# Mutations in a nanobody against a Chitinophagaceae four-helix bundle protein

Target sequence: MVQQIRRAALSVKLNLAEGASRKSSIERSRYLEIARGSVIEIDAALETAVDLHYLNAGELNNTGILLNRCFAMLSKMIDSK

Starting nanobody (VHH) sequence: QVQLVETGGGLVQTGGSLRLSCKASGRTFSDYSMGWFRQAPGKERDFVAKIRWDGSRTTYADSVKGRFTISRDNASNMVYLLMNNLKPEDTAVYYCAAGPPLQGGLYIPENYKYWGQGTQVTVSS

Predicted starting complex, target first:
């Protein structure tokens, strides 16, 4: 579970960096979509941790806000091209 | 801009069942995760259940787990809460809410953007 979250967070970081280096809007959108998929994966892993009682629901309130901000920002970047 | 209207509340005896409906109007209903909250007199709004925008994940408060079922029909813009084996402590105004697509912060009312006006559920002993 922790390893899945680490991998997903790293994937967001690497795909944002890769997308930022691309001049083609199509290629940039591909990397941004992968990054958005990784944000979804982090959210799912954290919800599973709550389901399994490794976390309390209240512990996700701030993290959930940040994940949704990332999702919204990535979605706008993807749609702007 | 999403408008939410709850229906299906009423008076029911202990052990009874009710099905709440929430109709959403506006574009992009399928982009929202949906939740049900309830507020008893003199209390804060408490989380009841939530469902992911695509219907693939459902989550329940411990106090209703096994008795309540949340579902959604994105084709008709509807969210439902089937409430079985009702108890007097389930008496409250029930609110439908729409929030952002990801689930991690959707346990508290402050993280939901749009709210219905509520429907009263009263469970008599």

The target was a four-helix bundle protein from Chitinophagaceae. Its largely helical site combined acidic residues (D43, E47, D51), neutral polar residues (T48, N61, N68) and a nonpolar surface (I40, L60, G64, I65, L67, F71). The starting binder reached target E47, T48 and D51 through CDR2 and made its other contacts through CDR3.

All structures were modelled, and effects on binding were predicted from those interfaces rather than measured. Each mutant was made from, and compared with, the best binder so far, termed the reference. Numbering is sequential along each chain and follows no antibody scheme.

## I108L

Binder I108, in CDR3, rested against target N61. Replacing it with leucine left predicted binding about the same, and the reference was kept. L108 had no stable contact, but binder T59 and N111 gained hydrogen bonds to target E47 and N61, respectively, which may have offset the loss.

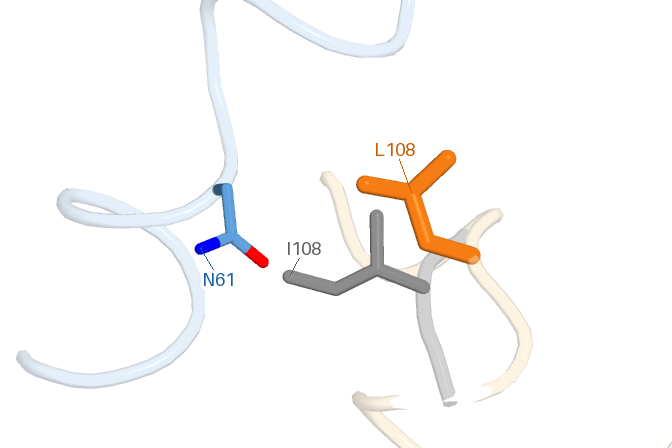
I108L beside target N61, with the old side chain in gray, the new one in orange and the target in blue. In every panel, a dashed line is a polar contact in that particular model; the text goes by what most predictions agree on, which may be fewer bonds.

## K50S/R57G

In CDR2, binder K50 formed a salt bridge with target E47, while R57 paired with target D51 and hydrogen-bonded to T48. The double mutant was a poorer predicted binder. It could not be placed reliably on the target, plausibly because it had lost two positive charges facing an acidic surface.

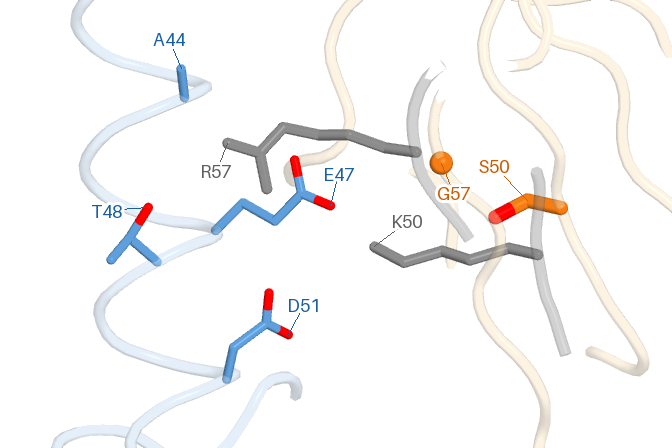
K50S/R57G with target A44, E47, T48 and D51.

## Q103F/G104T

Binder Q103 and G104, in CDR3, both hydrogen-bonded to target D43 through their backbones, and Q103 also lay against target E47. Together the mutations were predicted to strengthen binding, and this mutant became the reference.

F103 reproduced the contacts of glutamine. T104 kept the backbone bond, added hydrogen bonds to the side chain and backbone of target D43, and settled against target L60, T63, G64 and L67. Threonine's hydroxyl and methyl groups appeared to suit this partly polar, partly nonpolar spot, although this comparison alone could not separate the two mutations.

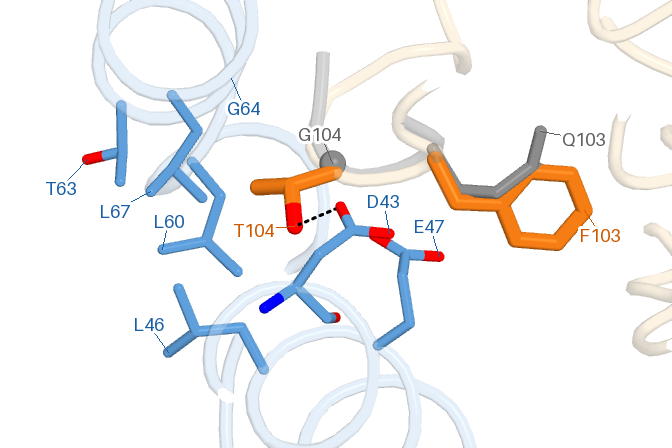
Q103F/G104T with target residues including D43, E47, L60 and G64.

## R57T/T104R

Binder R57 contacted target E47, T48 and D51, and T104 sat between target D43 and L60. This pair of mutations was expected to hurt binding severely. No dependable binding geometry emerged. Arginine was probably too long for the space at 104, though the loss of R57 may have contributed.

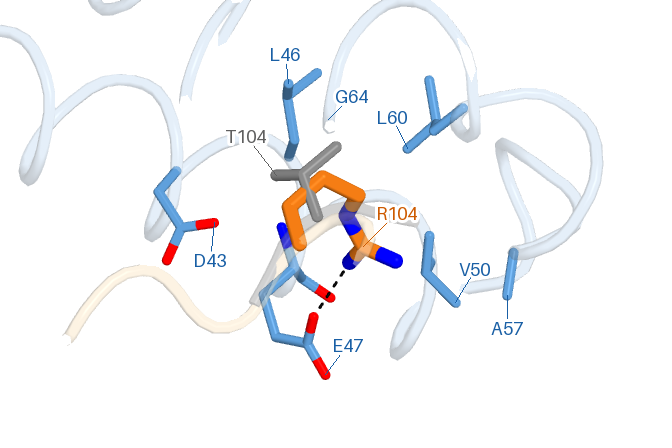
T104R with target residues including D43, L46, E47 and L60.

## P101V/G105D

In CDR3, binder P101 lay against target F71, while G105 only grazed target E47, L60 and N61. The mutant was far less likely to bind, by the model, and its position on the target was uncertain. Aspartate may have been repelled by the acidic site, and removing proline may have loosened the loop.

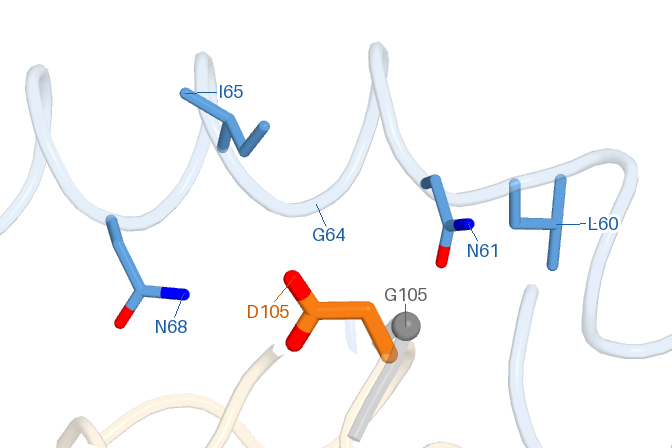
G105D with target L60, N61, G64, I65 and N68.

## G105A/Y107R

Binder G105 made little contact, whereas nearby Y107 hydrogen-bonded to target E47 and covered target V50 and A57. Changing both was predicted to diminish binding sharply. New contacts could not be assigned with confidence. Loss of the tyrosine's ring and hydroxyl was a plausible cause, but alanine was not tested alone.

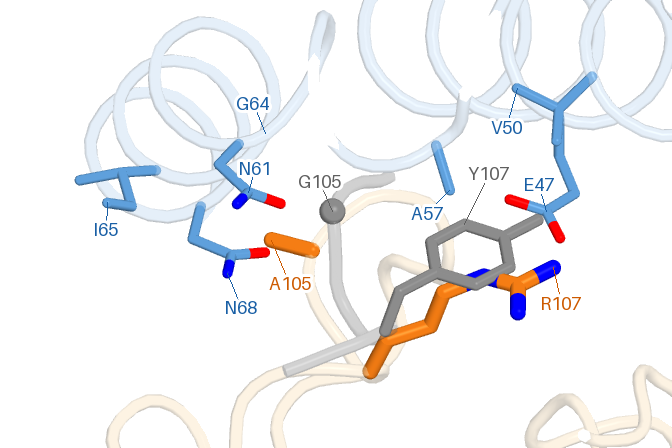
G105A/Y107R with target residues including E47, V50, A57 and G64.

## R52V/F103R

Binder R52, in CDR2, brushed target I40, and F103 leaned on target E47 while its backbone bonded to target D43. The mutant was a much poorer predicted binder, with no trustworthy modelled arrangement. Placing arginine near acidic residues was evidently not sufficient, and the old contacts did not show which mutation was responsible.

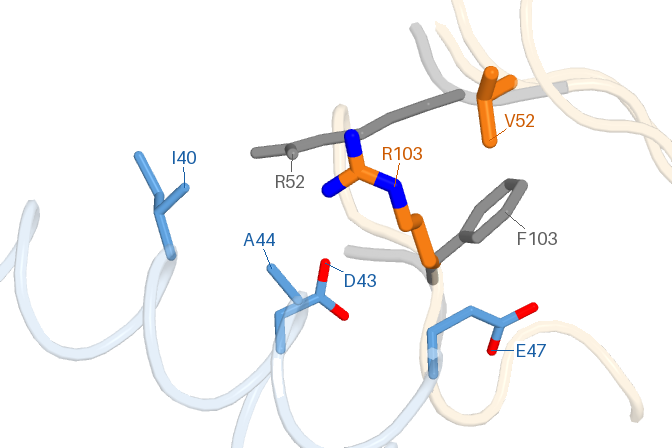
R52V/F103R with target I40, D43, A44 and E47.

## T104L

Binder T104 combined hydrogen bonds to target D43 with packing around target L60 and G64. Leucine in its place was predicted to weaken binding. L104 retained the backbone bond and touched target D43, L46 and L60, but lost the other hydrogen bonds. Extra nonpolar bulk apparently could not make up for the hydroxyl.

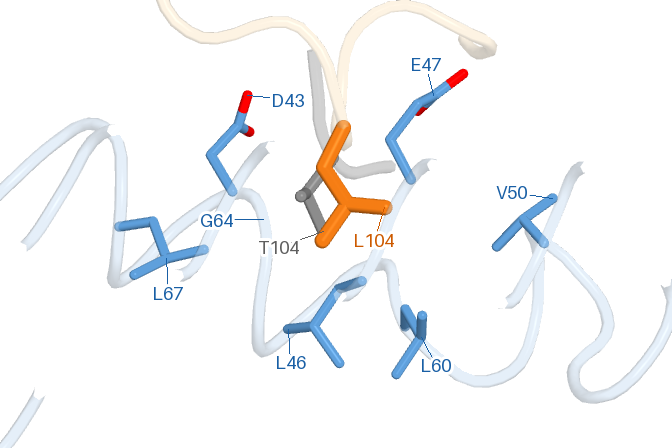
T104L with target residues including D43, L46 and L60.

## P100S/T104G

Binder P100, in CDR3, rested on target N68, and T104 engaged target D43 and the adjacent nonpolar surface. Substituting serine and the original glycine was expected to hurt binding greatly. The model found no convincing placement. The mutations removed the threonine side chain and probably made the loop more flexible, and either effect could have mattered.

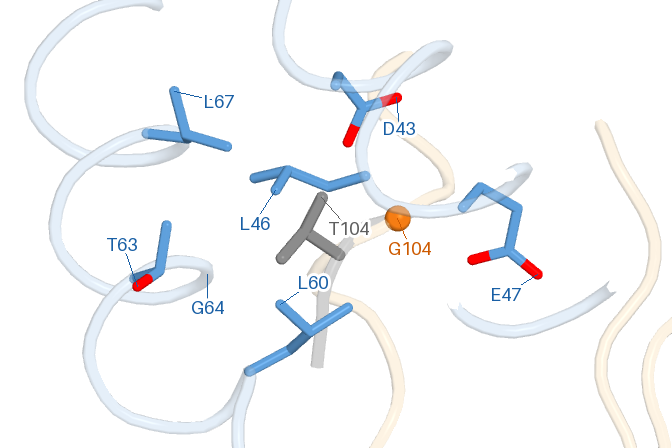
T104G with target residues including D43, L60, G64 and L67.

## G105M

Binder G105 lay just within reach of target E47, L60 and N61. The methionine mutant was less likely to bind, by the model. M105 touched target G64 and I65, and new polar contacts formed elsewhere. However, binder R57 lost its salt bridge to target D51, and binder T104 and I108 lost packing against target L67 and N61. The long side chain may have shifted the interface unfavorably.

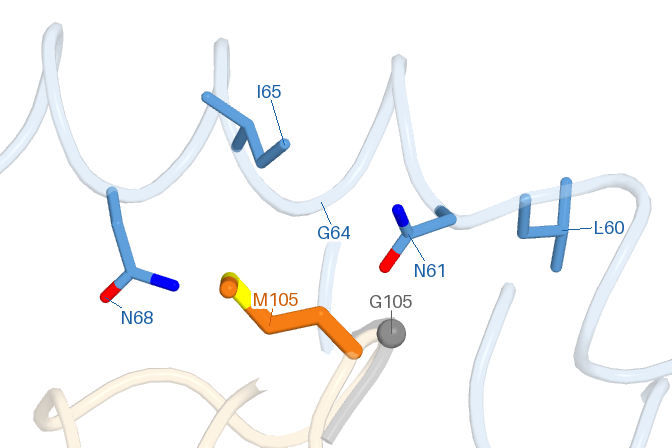
G105M with target L60, N61, G64, I65 and N68.

## G105R

The same binder glycine, in marginal contact with target E47, L60 and N61, was changed to arginine. This was predicted to weaken binding greatly. The complex could not be modelled with confidence, consistent with too little room for a long, charged side chain.

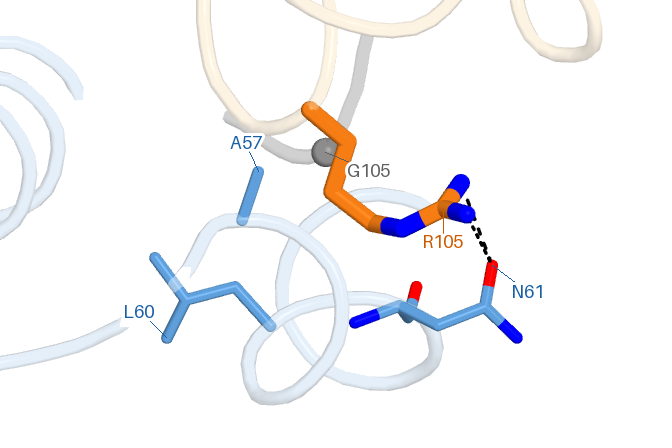
G105R with target A57, L60 and N61.

## R52I/T104V

Binder R52 scarcely reached target I40, while T104 hydrogen-bonded to target D43. The double mutant was a far poorer predicted binder. I52 made no persistent contact, and binder R57 switched its salt bridge from target D51 to D43. V104 kept the backbone bond and packed against target residues including L46, L60 and G64, but lacked the other hydrogen bonds. Because valine resembles threonine in shape, this again suggested a role for the hydroxyl, although R52I could have shared responsibility.

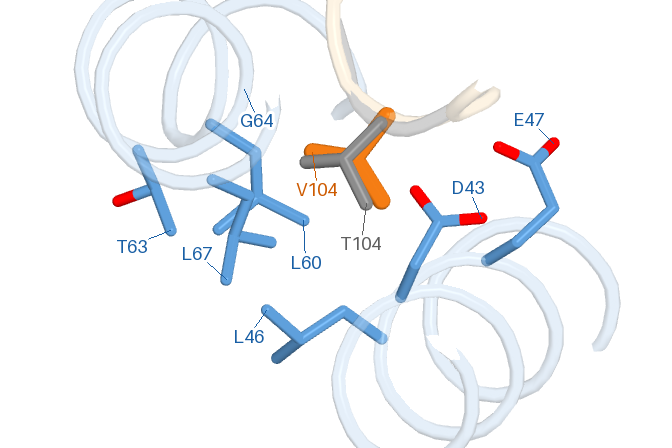
T104V with target residues including D43, L46, E47, L60 and G64.

## N111Y

Binder N111, late in CDR3, lightly touched target N61 and I65. Tyrosine there was predicted to diminish binding. Y111 lay against target I65, and the contacts did not explain the decline.

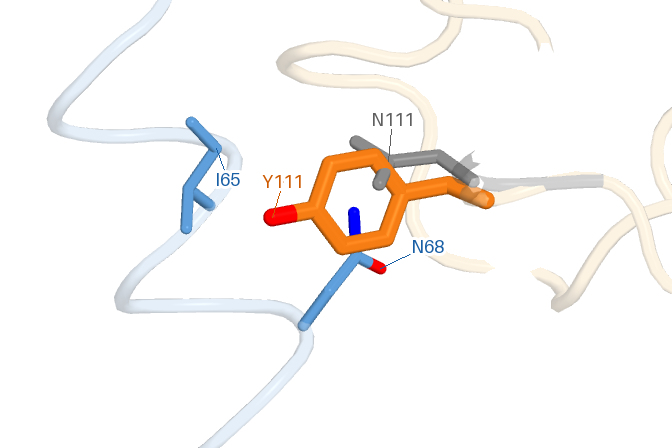
N111Y near target I65 and N68, with the old binder superimposed on the new pose.

## F103Q

Binder F103 lay against target E47, with its backbone bonded to target D43. Restoring glutamine was predicted to boost binding, and this mutant became the reference.

Q103 made the same contacts, while binder N111 gained packing against target I65 and T104 lost its bond to the backbone of target D43. These shifts offered no clear explanation, though a polar side chain may better suit the acidic surroundings. The reference now differed from the start only by G104T, which identified that mutation as the source of the earlier gain.

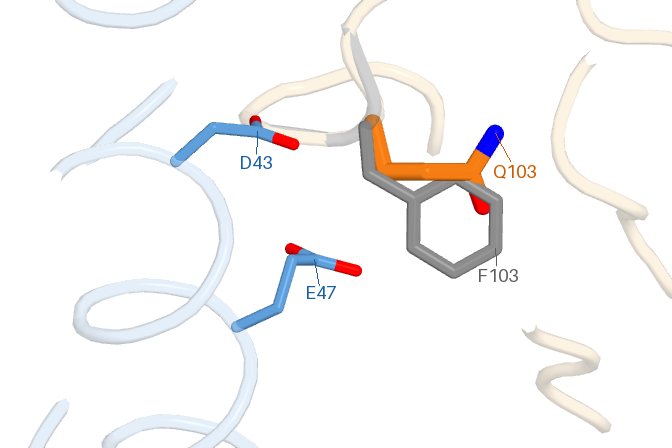
F103Q with target D43 and E47.

## G105S

In the new reference, binder G105 skimmed target E47, L60, N61 and G64. Serine was expected to help binding and was carried forward. S105 fitted against target G64 and hydrogen-bonded to target N68. Binder R57 gained contacts with target A44 and a salt bridge to target E47, while T104 lost some packing. Serine was probably small enough to fit while supplying a useful hydroxyl.

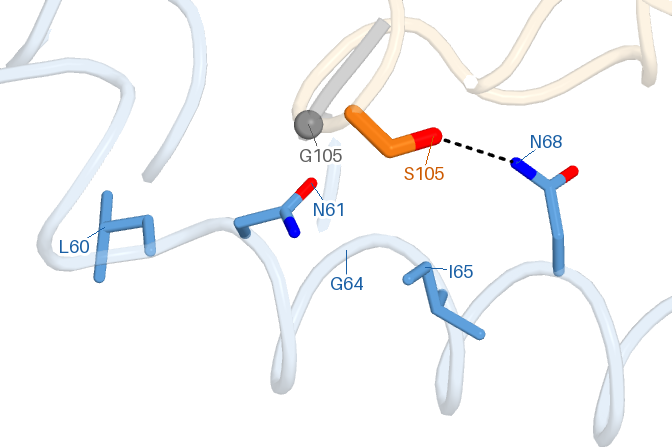
G105S with target L60, N61, G64, I65 and N68.

## R57T

Binder R57 now hydrogen-bonded to target T48 and the A44 backbone, and paired with target E47. Threonine left predicted binding essentially unchanged, so the reference was retained. T57 made no lasting contact, and binder Y107 lost a bond to the backbone of target E47. The arginine's contacts seemed to contribute little net benefit in this background.

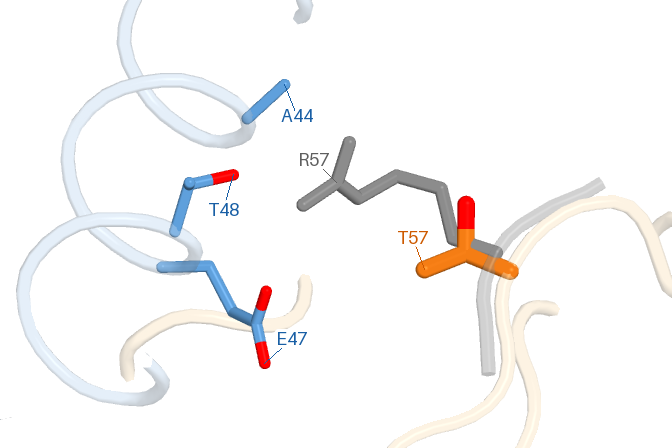
R57T with target A44, E47 and T48.

## Final design: G104T/G105S

The best design carried G104T/G105S. It was a far better predicted binder than the start, and its interface was modelled with confidence.

Final sequence: QVQLVETGGGLVQTGGSLRLSCKASGRTFSDYSMGWFRQAPGKERDFVAKIRWDGSRTTYADSVKGRFTISRDNASNMVYLLMNNLKPEDTAVYYCAAGPPLQTSLYIPENYKYWGQGTQVTVSS

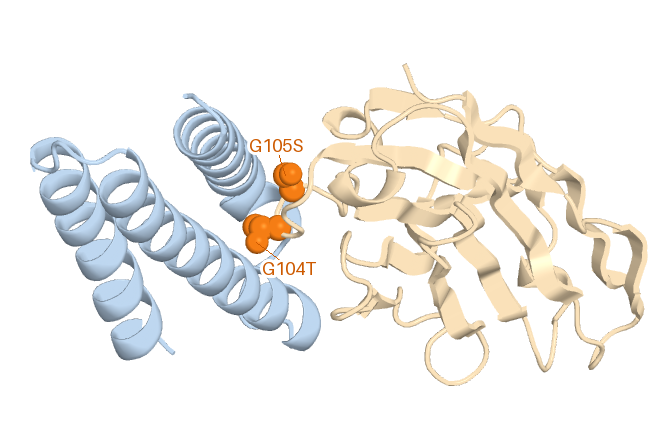
The final complex, with the target in pale blue, the binder in pale orange and the G104T/G105S side chains as orange spheres.

The predictions favored small hydroxyl-bearing residues in the middle of CDR3: threonine at 104, bonding to target D43 beside L60 and G64, and serine at 105, reaching target N68. Glutamine was preferred to phenylalanine at 103, and asparagine to tyrosine at 111.

Around this core, binder P100, P101 and L102 supplied nonpolar packing near target N68 and F71, while the aromatic Y107 and positively charged K50 engaged target E47. None of these was mutated alone, so their individual importance remained an inference. Binder positions 57 and 108 tolerated threonine and leucine, respectively.

The predictions argued against leucine at 104 and long side chains at 105. They also disfavored every double mutation that removed T104, K50, Y107 or the proline at 100 or 101.